The target was a bacterial NAD(P)+-dependent glycerol-3-phosphate dehydrogenase, an enzyme that supplies the backbone of membrane phospholipids.

Target sequence: MKSAEPNPGTLKIGVVGAGSWGTTLANLLAKKHYSVTLWAFEADLVERMRKTRENDLFLPGFPLADGLAFSNDLAEVVAGRDLLLLVPPSQVMRRVVEQAATHIAPGTLIVSAAKGIENETLQLMSQVLAETLPAPLAERLAFLSGPSFAREVAAEMPTAVAIAAENPAICRAAQEVFSTAAFRVYTNDDVIGIELGGALKNVIALAAGVSDGLGFGHNTRAALITRGLAEMTRLGLALGAQPATFAGLAGMGDLVLTCTGDLSRNRSVGMELGRGRSLEDILAGMTMVAEGVKTTLSAYQLAVRLGVEVPITAQMYRILYQGKSPRQAVSELMLRELKPEGL

Starting binder, a helical miniprotein of 93 residues: SLFDFSLEEAIELMKEFNLSLQELISVLILAVELREEFGKGFNLKEFIESVLWLAKKTGESPEKVYEIVKNVQKEMGGSSPSVIRKKVLASFQ

A model of the two together, with the target as the first chain:
Amino acid sequence: MKSAEPNPGTLKIGVVGAGSWGTTLANLLAKKHYSVTLWAFEADLVERMRKTRENDLFLPGFPLADGLAFSNDLAEVVAGRDLLLLVPPSQVMRRVVEQAATHIAPGTLIVSAAKGIENETLQLMSQVLAETLPAPLAERLAFLSGPSFAREVAAEMPTAVAIAAENPAICRAAQEVFSTAAFRVYTNDDVIGIELGGALKNVIALAAGVSDGLGFGHNTRAALITRGLAEMTRLGLALGAQPATFAGLAGMGDLVLTCTGDLSRNRSVGMELGRGRSLEDILAGMTMVAEGVKTTLSAYQLAVRLGVEVPITAQMYRILYQGKSPRQAVSELMLRELKPEGL
Amino acid sequence: SLFDFSLEEAIELMKEFNLSLQELISVLILAVELREEFGKGFNLKEFIESVLWLAKKTGESPEKVYEIVKNVQKEMGGSSPSVIRKKVLASFQ
């Protein structure tokens, strides 16, 4: 039985970005028998994936579906698609889409699963895409985020995520495309909240990691996550997000998973910092920077612009960009915790 | 499903078990850690409810309840939540 081959007349899907998450989602869609082509920036990775049916660089140990196709040619991947999934690093989204935009068919449904805030402009991915896509396509956007690790989804562990779009029909269409028995997709109309939840969880995950690396325990992590959720909510409200988004699946649940899971790259970087390694040494040993490092800068700058208090983000900014001692920063955060917050 | 909490359900759990938000988050952390150990087929919602029920029943912290549940599950491998709860209660009494 050939469970991964495309069904005749099925949806044609392009996936832009062959990191662990993009590869995982492309494989998930191919297992649903859609016609899926995954774009990888690395030409040699494309050749290896064709030969071995494995992304040995970003998703090692997971066989890729027989029907999943690979290409290094961006125009080929984005042209003639019913749905385009965008999963590049958030800081390069603008450049990738500017290169691709003239090749994207009218009527294409566009889903972003990138998480972050563009550093120089302080823009959410929805704002970046609205600027770079032709206007008709900009009205067909949906945003996927939630408590997920690529390796867990690839192993078909039960996962729940949210898809947000302003247009309910776009949101439902994206929900249908991505949902499986193990990968449950819930709709949401709060695009800003979903994007901020997805971006800011990585900043809080760095802080949770620092606390863990300093040797603090479960209660400190719980306090940091609780205060991080409040901080995320304040920034979201200033940008027009709905408070309910941060109390539910895409907020509290996602934040807990991201701050606790062993698979979180952002938490791992935080742990190394808390254990006393310099950021320079940590980054030198990595092929890619964890999104939370870049997002800390833009999230802090955005909060300052809006006059929003973000104590955890601010301390992380000082650790990462100003050389502040992790122990001093976490100690200062814990003193703020001792003050009553609505008791 | 996993972490399929609505706002209403989270508020209900907090009220039913007299929890602060931080206490609920503490239990969710423990559930994530256990899920990573036991993989597919583990019902996190039922586990969260069981840990909360046991913590209330025994008067113990969620952390202590978690450690005992974790040890019992390792020993009993795949037993139903109700069987695990009974064994855990016996550990406290």
């Amino acid at each position: 039985m050939k469970s991964a081959e495309p069904n005749p007349g099925t949806l044609k899907i392009g996936v832009v970005g062959a990191g662990s998450w993009g590869t995982t989602l492309a494989n998930l869609l191919a297992k649903k028998h859609y016609s899926v082509t995954l774009w990888a920036f690395e030409a040699d990775l494309v050749e290896r994936m064709r030969k071995t049916r494995e992304n040995d660089l970003f998703l090692p140990g997971f066989p890729l579906a027989d029907g999943l196709a690979f290409s290094n040619d961006l125009a080929e991947v984005v042209a003639g698609r019913d749905l385009l999934l965008l999963v590049p690093p958030s800081q390069v989204m603008r450049r990738v889409v500017e290169q691709a935009a003239t090749h994207i068919a009218p009527g294409t449904l566009i889903v972003s699963a990138a998480k972050g805030i563009e550093n120089e402009t302080l823009q959410l991915m929805s704002q970046v895409l609205a600027e770079t896509l032709p206007a008709p396509l900009a009205e067909r956007l949906a945003f996927l985020s939630g408590p997920s690790f690529a390796r867990e989804v690839a192993a078909e562990m039960p996962t729940a995520v949210a898809i947000a779009a302003e247009n309910p029909a776009i949101c439902r269409a994206a929900q249908e495309v991505f949902s499986t028995a193990a990968f449950r997709v819930y709709t949401n109309d709060d695009v800003i909240g979903i994007e901020l939840g997805g971006a800011l969880k990585n900043v809080i995950a760095l802080a949770a990691g620092v606390s863990d690396g300093l040797g603090f325990g479960h209660n400190t992590r719980a306090a940091l996550i609780t205060r991080g959720l409040a901080e995320m909510t304040r920034l979201g409200l200033a940008l027009g997000a709905q408070p309910a988004t941060f109390a539910g699946l895409a907020g509290m649940g996602d934040l807990v998973l991201t701050c606790t899971g062993d698979l979180s790259r952002n938490r791992s970087v935080g742990m190394e910092l808390g254990r006393g390694r310099s950021l320079e040494d940590i980054l030198a040993g990595m092929t890619m920077v964890a999104e939370g490092v870049k997002t800390t800068l833009s999230a802090y700058q955005l909060a300052v612009r809006l006059g929003v208090e973000v104590p955890i983000t601010a301390q992380m900014y000082r650790i990462l960009y100003q050389g502040k001692s992790p122990r001093q920063a976490v100690s200062e955060l814990m003193l703020r915790e001792l003050k009553p917050e609505g008791l | 499903s996993l972490f399929d909490f609505s706002l209403e359900e989270a508020i209900e759990l907090m009220k039913e078990f007299n929890l602060s938000l931080q206490e609920l988050i503490s239990v969710l952390i423990l559930a994530v850690e256990l899920r990573e150990e036991f993989g597919k087929g583990f019902n996190l919602k039922e586990f969260i409810e069981s840990v909360l029920w046991l913590a209330k029943k025994t008067g113990e912290s969620p952390e202590k309840v978690y450690e005992i549940v974790k040890n019992v599950q390792k020993e009993m491998g795949g037993s139903s939540p109700s069987v695990i709860r009974k064994k855990v209660l016996a550990s406290f009494q």

The site was mostly helical, taking in target His218, Arg221, Ala222, Ile225 and Thr226 and a nonpolar patch at Met252, Val256 and Leu257. The binder met it mainly with its second helix. Nothing here was measured; all structures and outcomes were predicted. Each variant was made from the best binder so far, called the reference, and compared with it.

The first variant combined I25R, L30Y and E33Q. Binder Ile25 had rested on target Ala222, Ile225, Thr226 and Met252, Leu30 had touched target His218, and Glu33 had formed a salt bridge with target Arg221. Predicted binding worsened sharply, and no reliable binding position emerged. Placing a charge in a largely nonpolar spot while removing a salt bridge was a plausible cause.

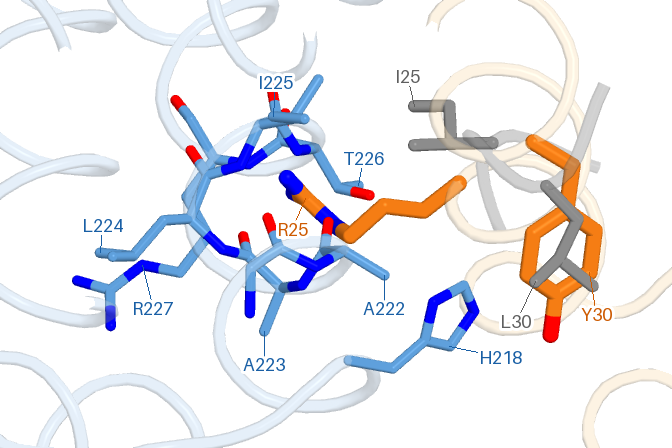
I25R and L30Y are overlaid on the reference pose, with old side chains gray, new ones orange, and target residues including His218 and Ile225 blue. These views use one predicted model apiece and draw its polar contacts as dashes; the discussion ignores those that don't recur across predictions.

Next came Q22F, I29W and R35H. Binder Gln22 had lain against target Ala222, Ala223 and Thr226, and Ile29 against target His218, Arg221, Ala222 and Ile225, while Arg35 had paired with target Glu152. The variant looked like a much worse binder in the prediction and could not be placed with confidence. The aromatic rings, especially tryptophan's, may have been too bulky to fit.

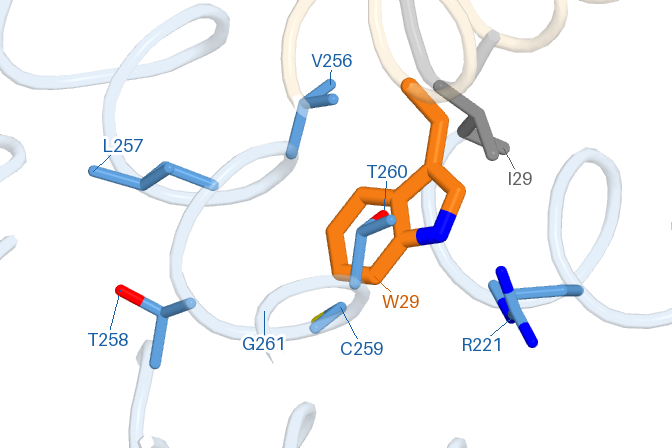
I29W is overlaid on the reference pose near target Arg221, Val256 and Thr260.

L7A, A10Y and L28M altered binder Leu7, which had grazed target Ala247, Ala10, which had grazed target Met252, and Leu28, which had met target Met252 and Val256. This variant was predicted to bind more tightly and became the reference. Ala7 and Tyr10 made fuller contact with their partners, Met28 kept both of its own, and binder Leu2 reached target Leu257. Trading bulk between positions 7 and 10 may have seated the first helix better.

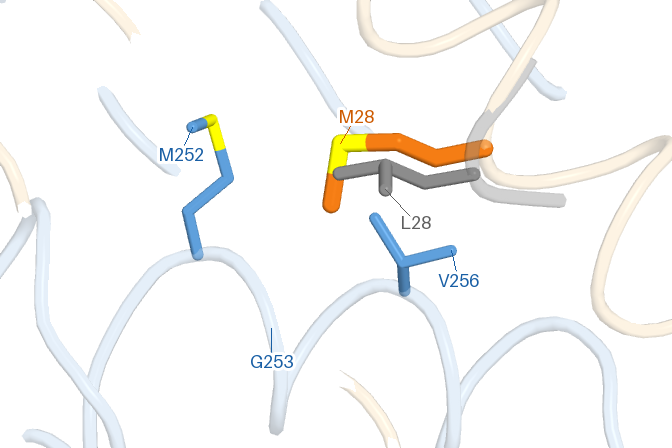
L28M is shown with target Met252, Gly253 and Val256.

A7M, L21N and I29V followed. Binder Ala7 had touched target Ala247, Leu21 had met target Thr226, Met252 and Leu343, and Ile29 had spanned target His218 to Ile225. Introducing them gave much looser predicted binding. Met7 shifted to target Gly248, Asn21 made no lasting contact, Val29 kept only target His218, and binder Tyr10 left target Met252. A polar residue at 21 and a shorter one at 29 probably thinned the hydrophobic center.

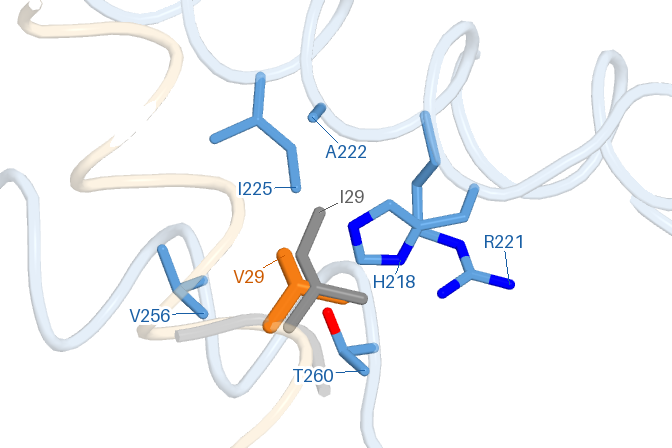
I29V is shown with target His218, Arg221, Ala222 and Ile225.

Another variant carried Q22K, I29L and E36D. Binder Gln22 and Ile29 had flanked target Ala222, and Glu36 had hydrogen-bonded to the backbone of target Asp262 despite their like charges. Computed binding worsened. Lys22 lacked the contact with target Thr226, and the shorter Asp36 disengaged, although Leu29 added target Val256 and Thr260. The losses may have outweighed that wider reach.

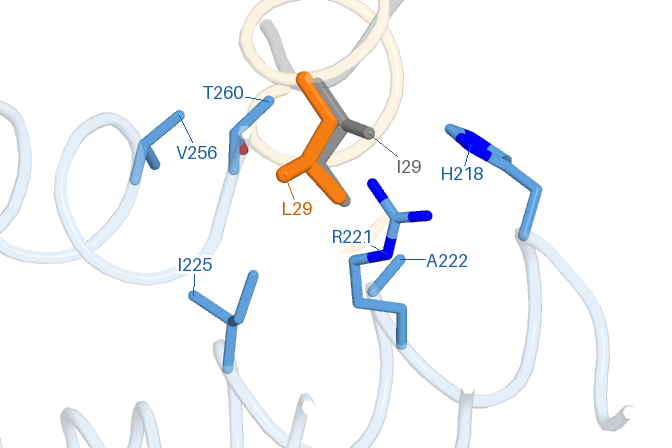
I29L is shown with target Ile225, Val256 and Thr260.

F3R, Q22A and I29E replaced binder Phe3, which had covered target Gly253 and Val256, and the same pair flanking target Ala222. The modelled variant looked like a far poorer binder, with no dependable placement. Burying charges is costly because they must shed water, which probably counted against Arg3 and Glu29.

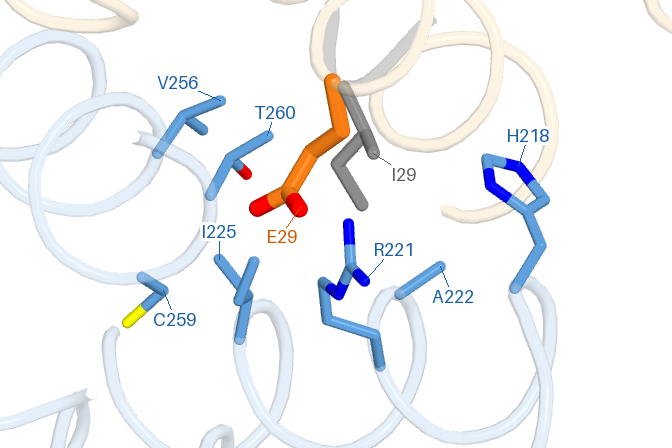
I29E is overlaid on the reference pose near target His218, Arg221 and Ile225.

M14K, L21N, I29V and V32H came together. Binder Met14 and Leu21 had shared target Leu343, Ile29 had rested around target Ala222, and Val32 had touched target Thr260. The variant was expected to bind far less tightly, and its position was uncertain. L21N and I29V had now appeared together in two large setbacks, casting suspicion on the pair without isolating either.

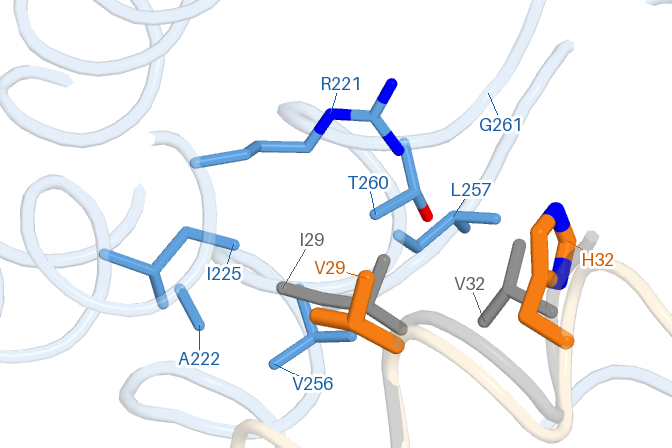
I29V and V32H are shown with target Ile225, Val256 and Thr260.

Y10R, I11L and V32I changed binder Tyr10, on target Met252, Ile11, which had no regular partner, and Val32, on target Thr260. The result was much looser computed binding. Arg10 left that methionine to hydrogen-bond with the backbone of target Ala247, Leu11 stayed uninvolved, and Ile32 added target Val256 and Leu257. Binder Phe3 and Leu21 both lost some packing, so removing the aromatic ring may have unsettled the patch.

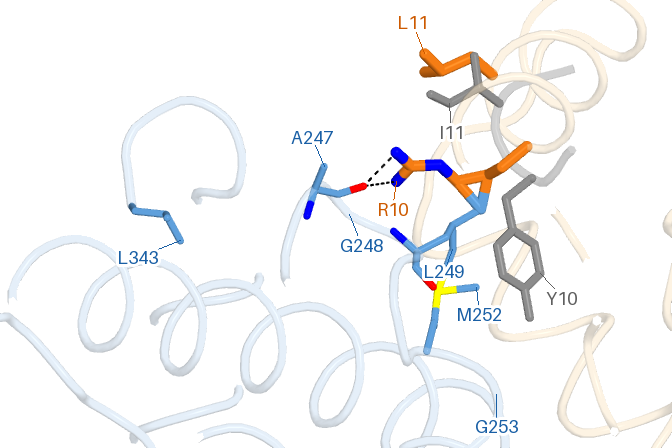
Y10R and I11L are shown with target Ala247, Gly248 and Met252.

The next substitutions were L2G, L30R and E37K. Binder Leu2 had touched target Leu257, Leu30 had touched target His218, and Glu37 had made no lasting contact. Predicted binding improved, and this became the reference. Gly2 only brushed the target, Arg30 kept the histidine contact, and Lys37 remained free, while binder Ser1 gained a backbone hydrogen bond with target Pro158. Glycine's flexibility may have let the chain end settle there.

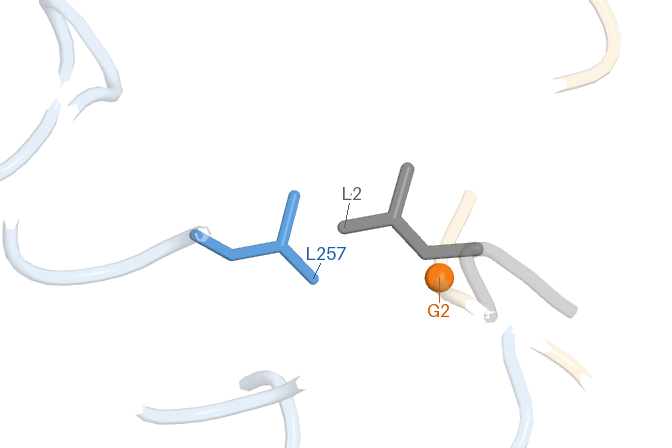
L2G is shown beside target Leu257.

S1M, Q22H and R30T followed. Binder Ser1 had hydrogen-bonded to target Glu152, Pro158 and Thr159, Gln22 had reached target Thr226, and Arg30 had leaned on target His218. In the prediction, the variant looked like a worse binder. Of serine's bonds, Met1 kept only the backbone link to the proline; His22 missed target Thr226, and Thr30 scarcely reached target His218. Any of these losses could have contributed.

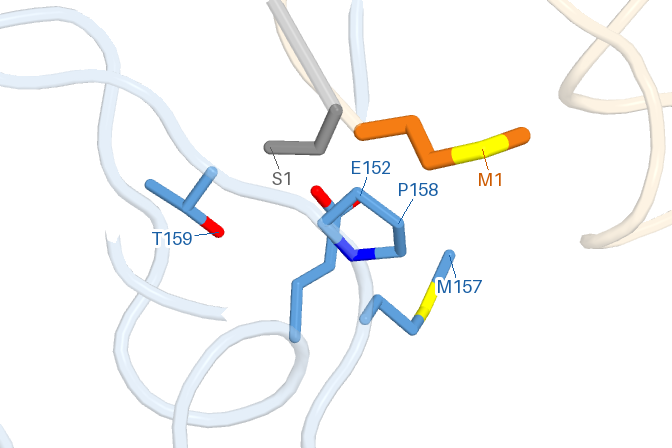
S1M is shown with target Glu152, Pro158 and Thr159.

Y10F, M28L and R30L altered binder Tyr10 and Met28, both on target Met252, and Arg30, on target His218. This variant was predicted to bind less tightly. All three positions kept their partners, and Phe10 added target Ala247, although binder Ser1 lost its bond to target Glu152. The contacts offered no clear explanation.

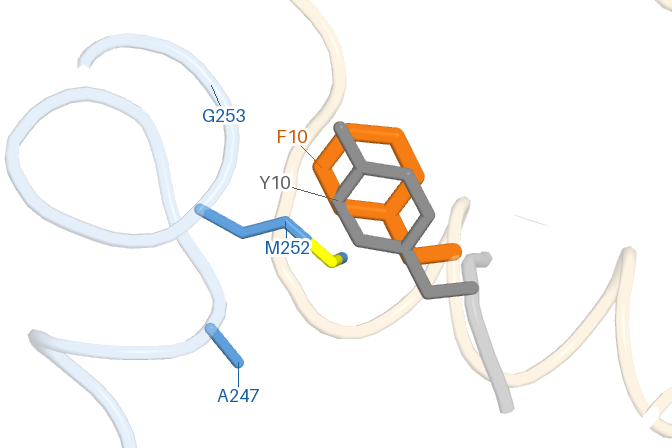
Y10F is shown with target Ala247, Met252 and Gly253.

Then came S1F, Q22W, V32T and K40V. Binder Ser1 had bonded around target Pro158, Gln22 had met target Ala222, Ala223 and Thr226, Val32 had met target Leu257 and Thr260, and Lys40 had lacked a regular partner. Introducing them loosened predicted binding. Phe1 traded hydrogen bonds for packing that reached target Arg184, Trp22 shifted to target Asn219 and Ala222, Thr32 kept its partners, and Val40 touched target Met157. The added packing apparently did not repay what was lost.

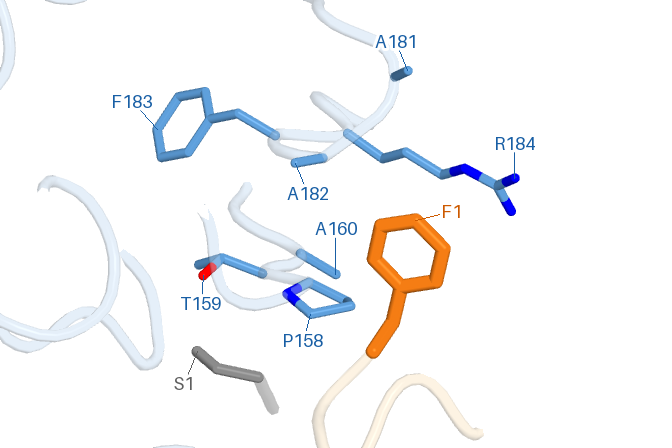
S1F is shown near target Pro158, Thr159 and Arg184, with the old binder overlaid on the new pose.

R30Y, I48V, P81I and A90E changed binder Arg30, on target His218, along with Ile48, Pro81 and Ala90, none of which steadily touched the target. Computed binding improved, making this the reference. Tyr30 lay against the histidine, while the others stayed off the interface. Ring-to-ring packing may have helped, as might effects on the binder's fold. Tyr30 had also appeared in the first variant, suggesting that its companions caused that setback.

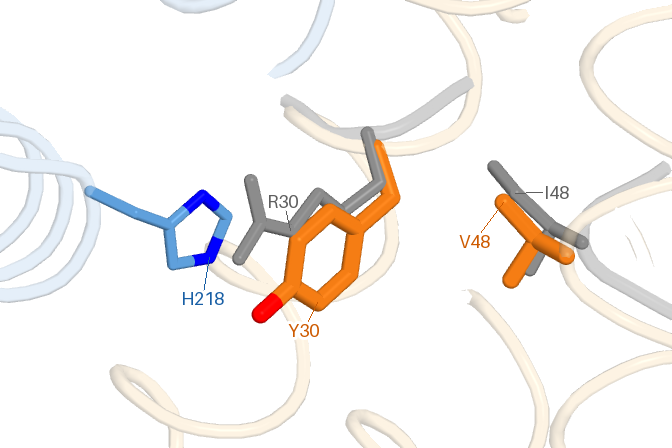
R30Y and I48V are shown with target His218.

S1N, Q22R, M28Q and L44Q were tried next. Binder Ser1 had bonded to target Pro158, Gln22 had reached target Thr226, Met28 had covered target Met252 and Val256, and Leu44 had grazed target Leu257. The modelled variant looked like a much worse binder. Arg22 gained a salt bridge with target Glu341 but left the threonine, Asn1 lost the backbone bond, Gln28 left target Met252, and binder Gln44 and Phe3 disengaged. Polar side chains probably suited the nonpolar patch poorly.

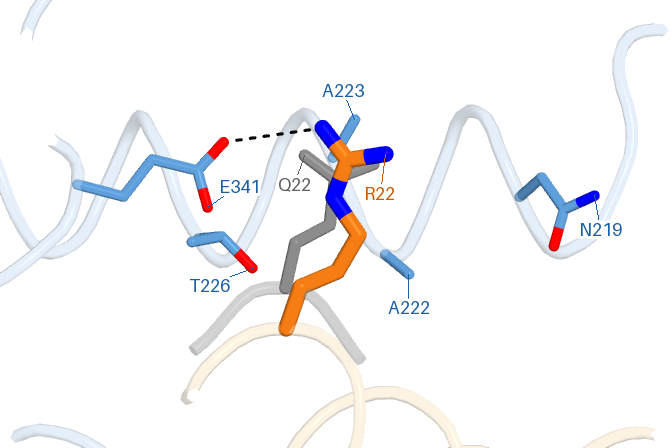
Q22R is shown with target Ala223, Thr226 and Glu341.

Another variant joined A7H, I25V, S26N and E33P. Binder Ala7 had skimmed target Ala244 and Ala247, Ile25 had stretched from target Ala222 to Val256, Ser26 had hydrogen-bonded to target His218, and Glu33 had paired with target Arg221. It was expected to bind far less tightly. His7 packed more fully, but Val25 kept only target Ala222 and Ile225, Asn26 bonded to target Asn219 instead, and the salt bridge vanished. Proline, lacking an amide hydrogen, may also have distorted the helix.

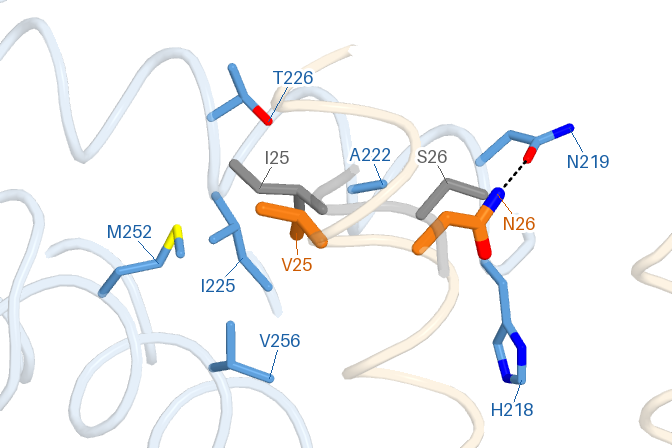
I25V and S26N are shown with target His218, Asn219, Ile225 and Met252.

The best design overall carried L2G, L7A, A10Y, L28M, L30Y, E37K, I48V, P81I and A90E. It was predicted to bind far better than the start, with a confidently modelled interface.

Final sequence: SGFDFSAEEYIELMKEFNLSLQELISVMIYAVELREKFGKGFNLKEFVESVLWLAKKTGESPEKVYEIVKNVQKEMGGSSISVIRKKVLESFQ

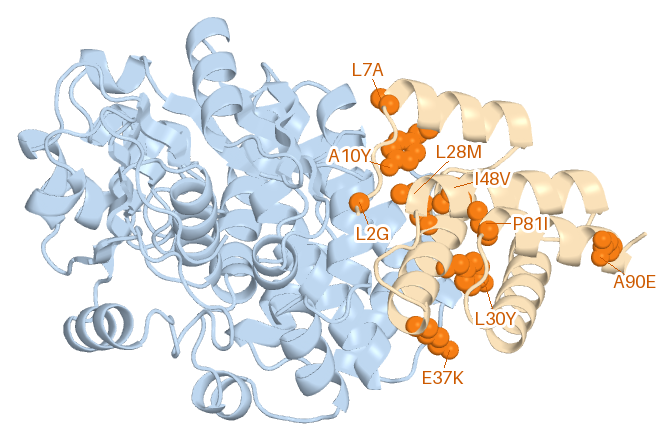
The final complex shows the target in pale blue, the binder in pale orange, and side chains that differ from the start as orange spheres.

The predictions favored a hydrophobic stripe of binder Leu21, Ile25, Met28, Ile29 and Val32 across target Ala222, Ile225, Thr226, Met252, Val256 and Leu257. Polar residues bordered it: binder Gln22 against target Thr226, Ser26 hydrogen-bonded to target His218, and Glu33 paired with target Arg221. Aromatic binder residues Phe3, Tyr10 and Tyr30 extended the packing, and small residues appeared to suit positions 1, 2 and 7.

Because substitutions always came in groups, these preferences remained inferences. The predictions disfavored variants that put charged or polar residues into the stripe, shortened Ile25 or Ile29, placed tryptophan at 29, replaced Gln22, or removed the salt bridge at 33, even when new contacts formed elsewhere.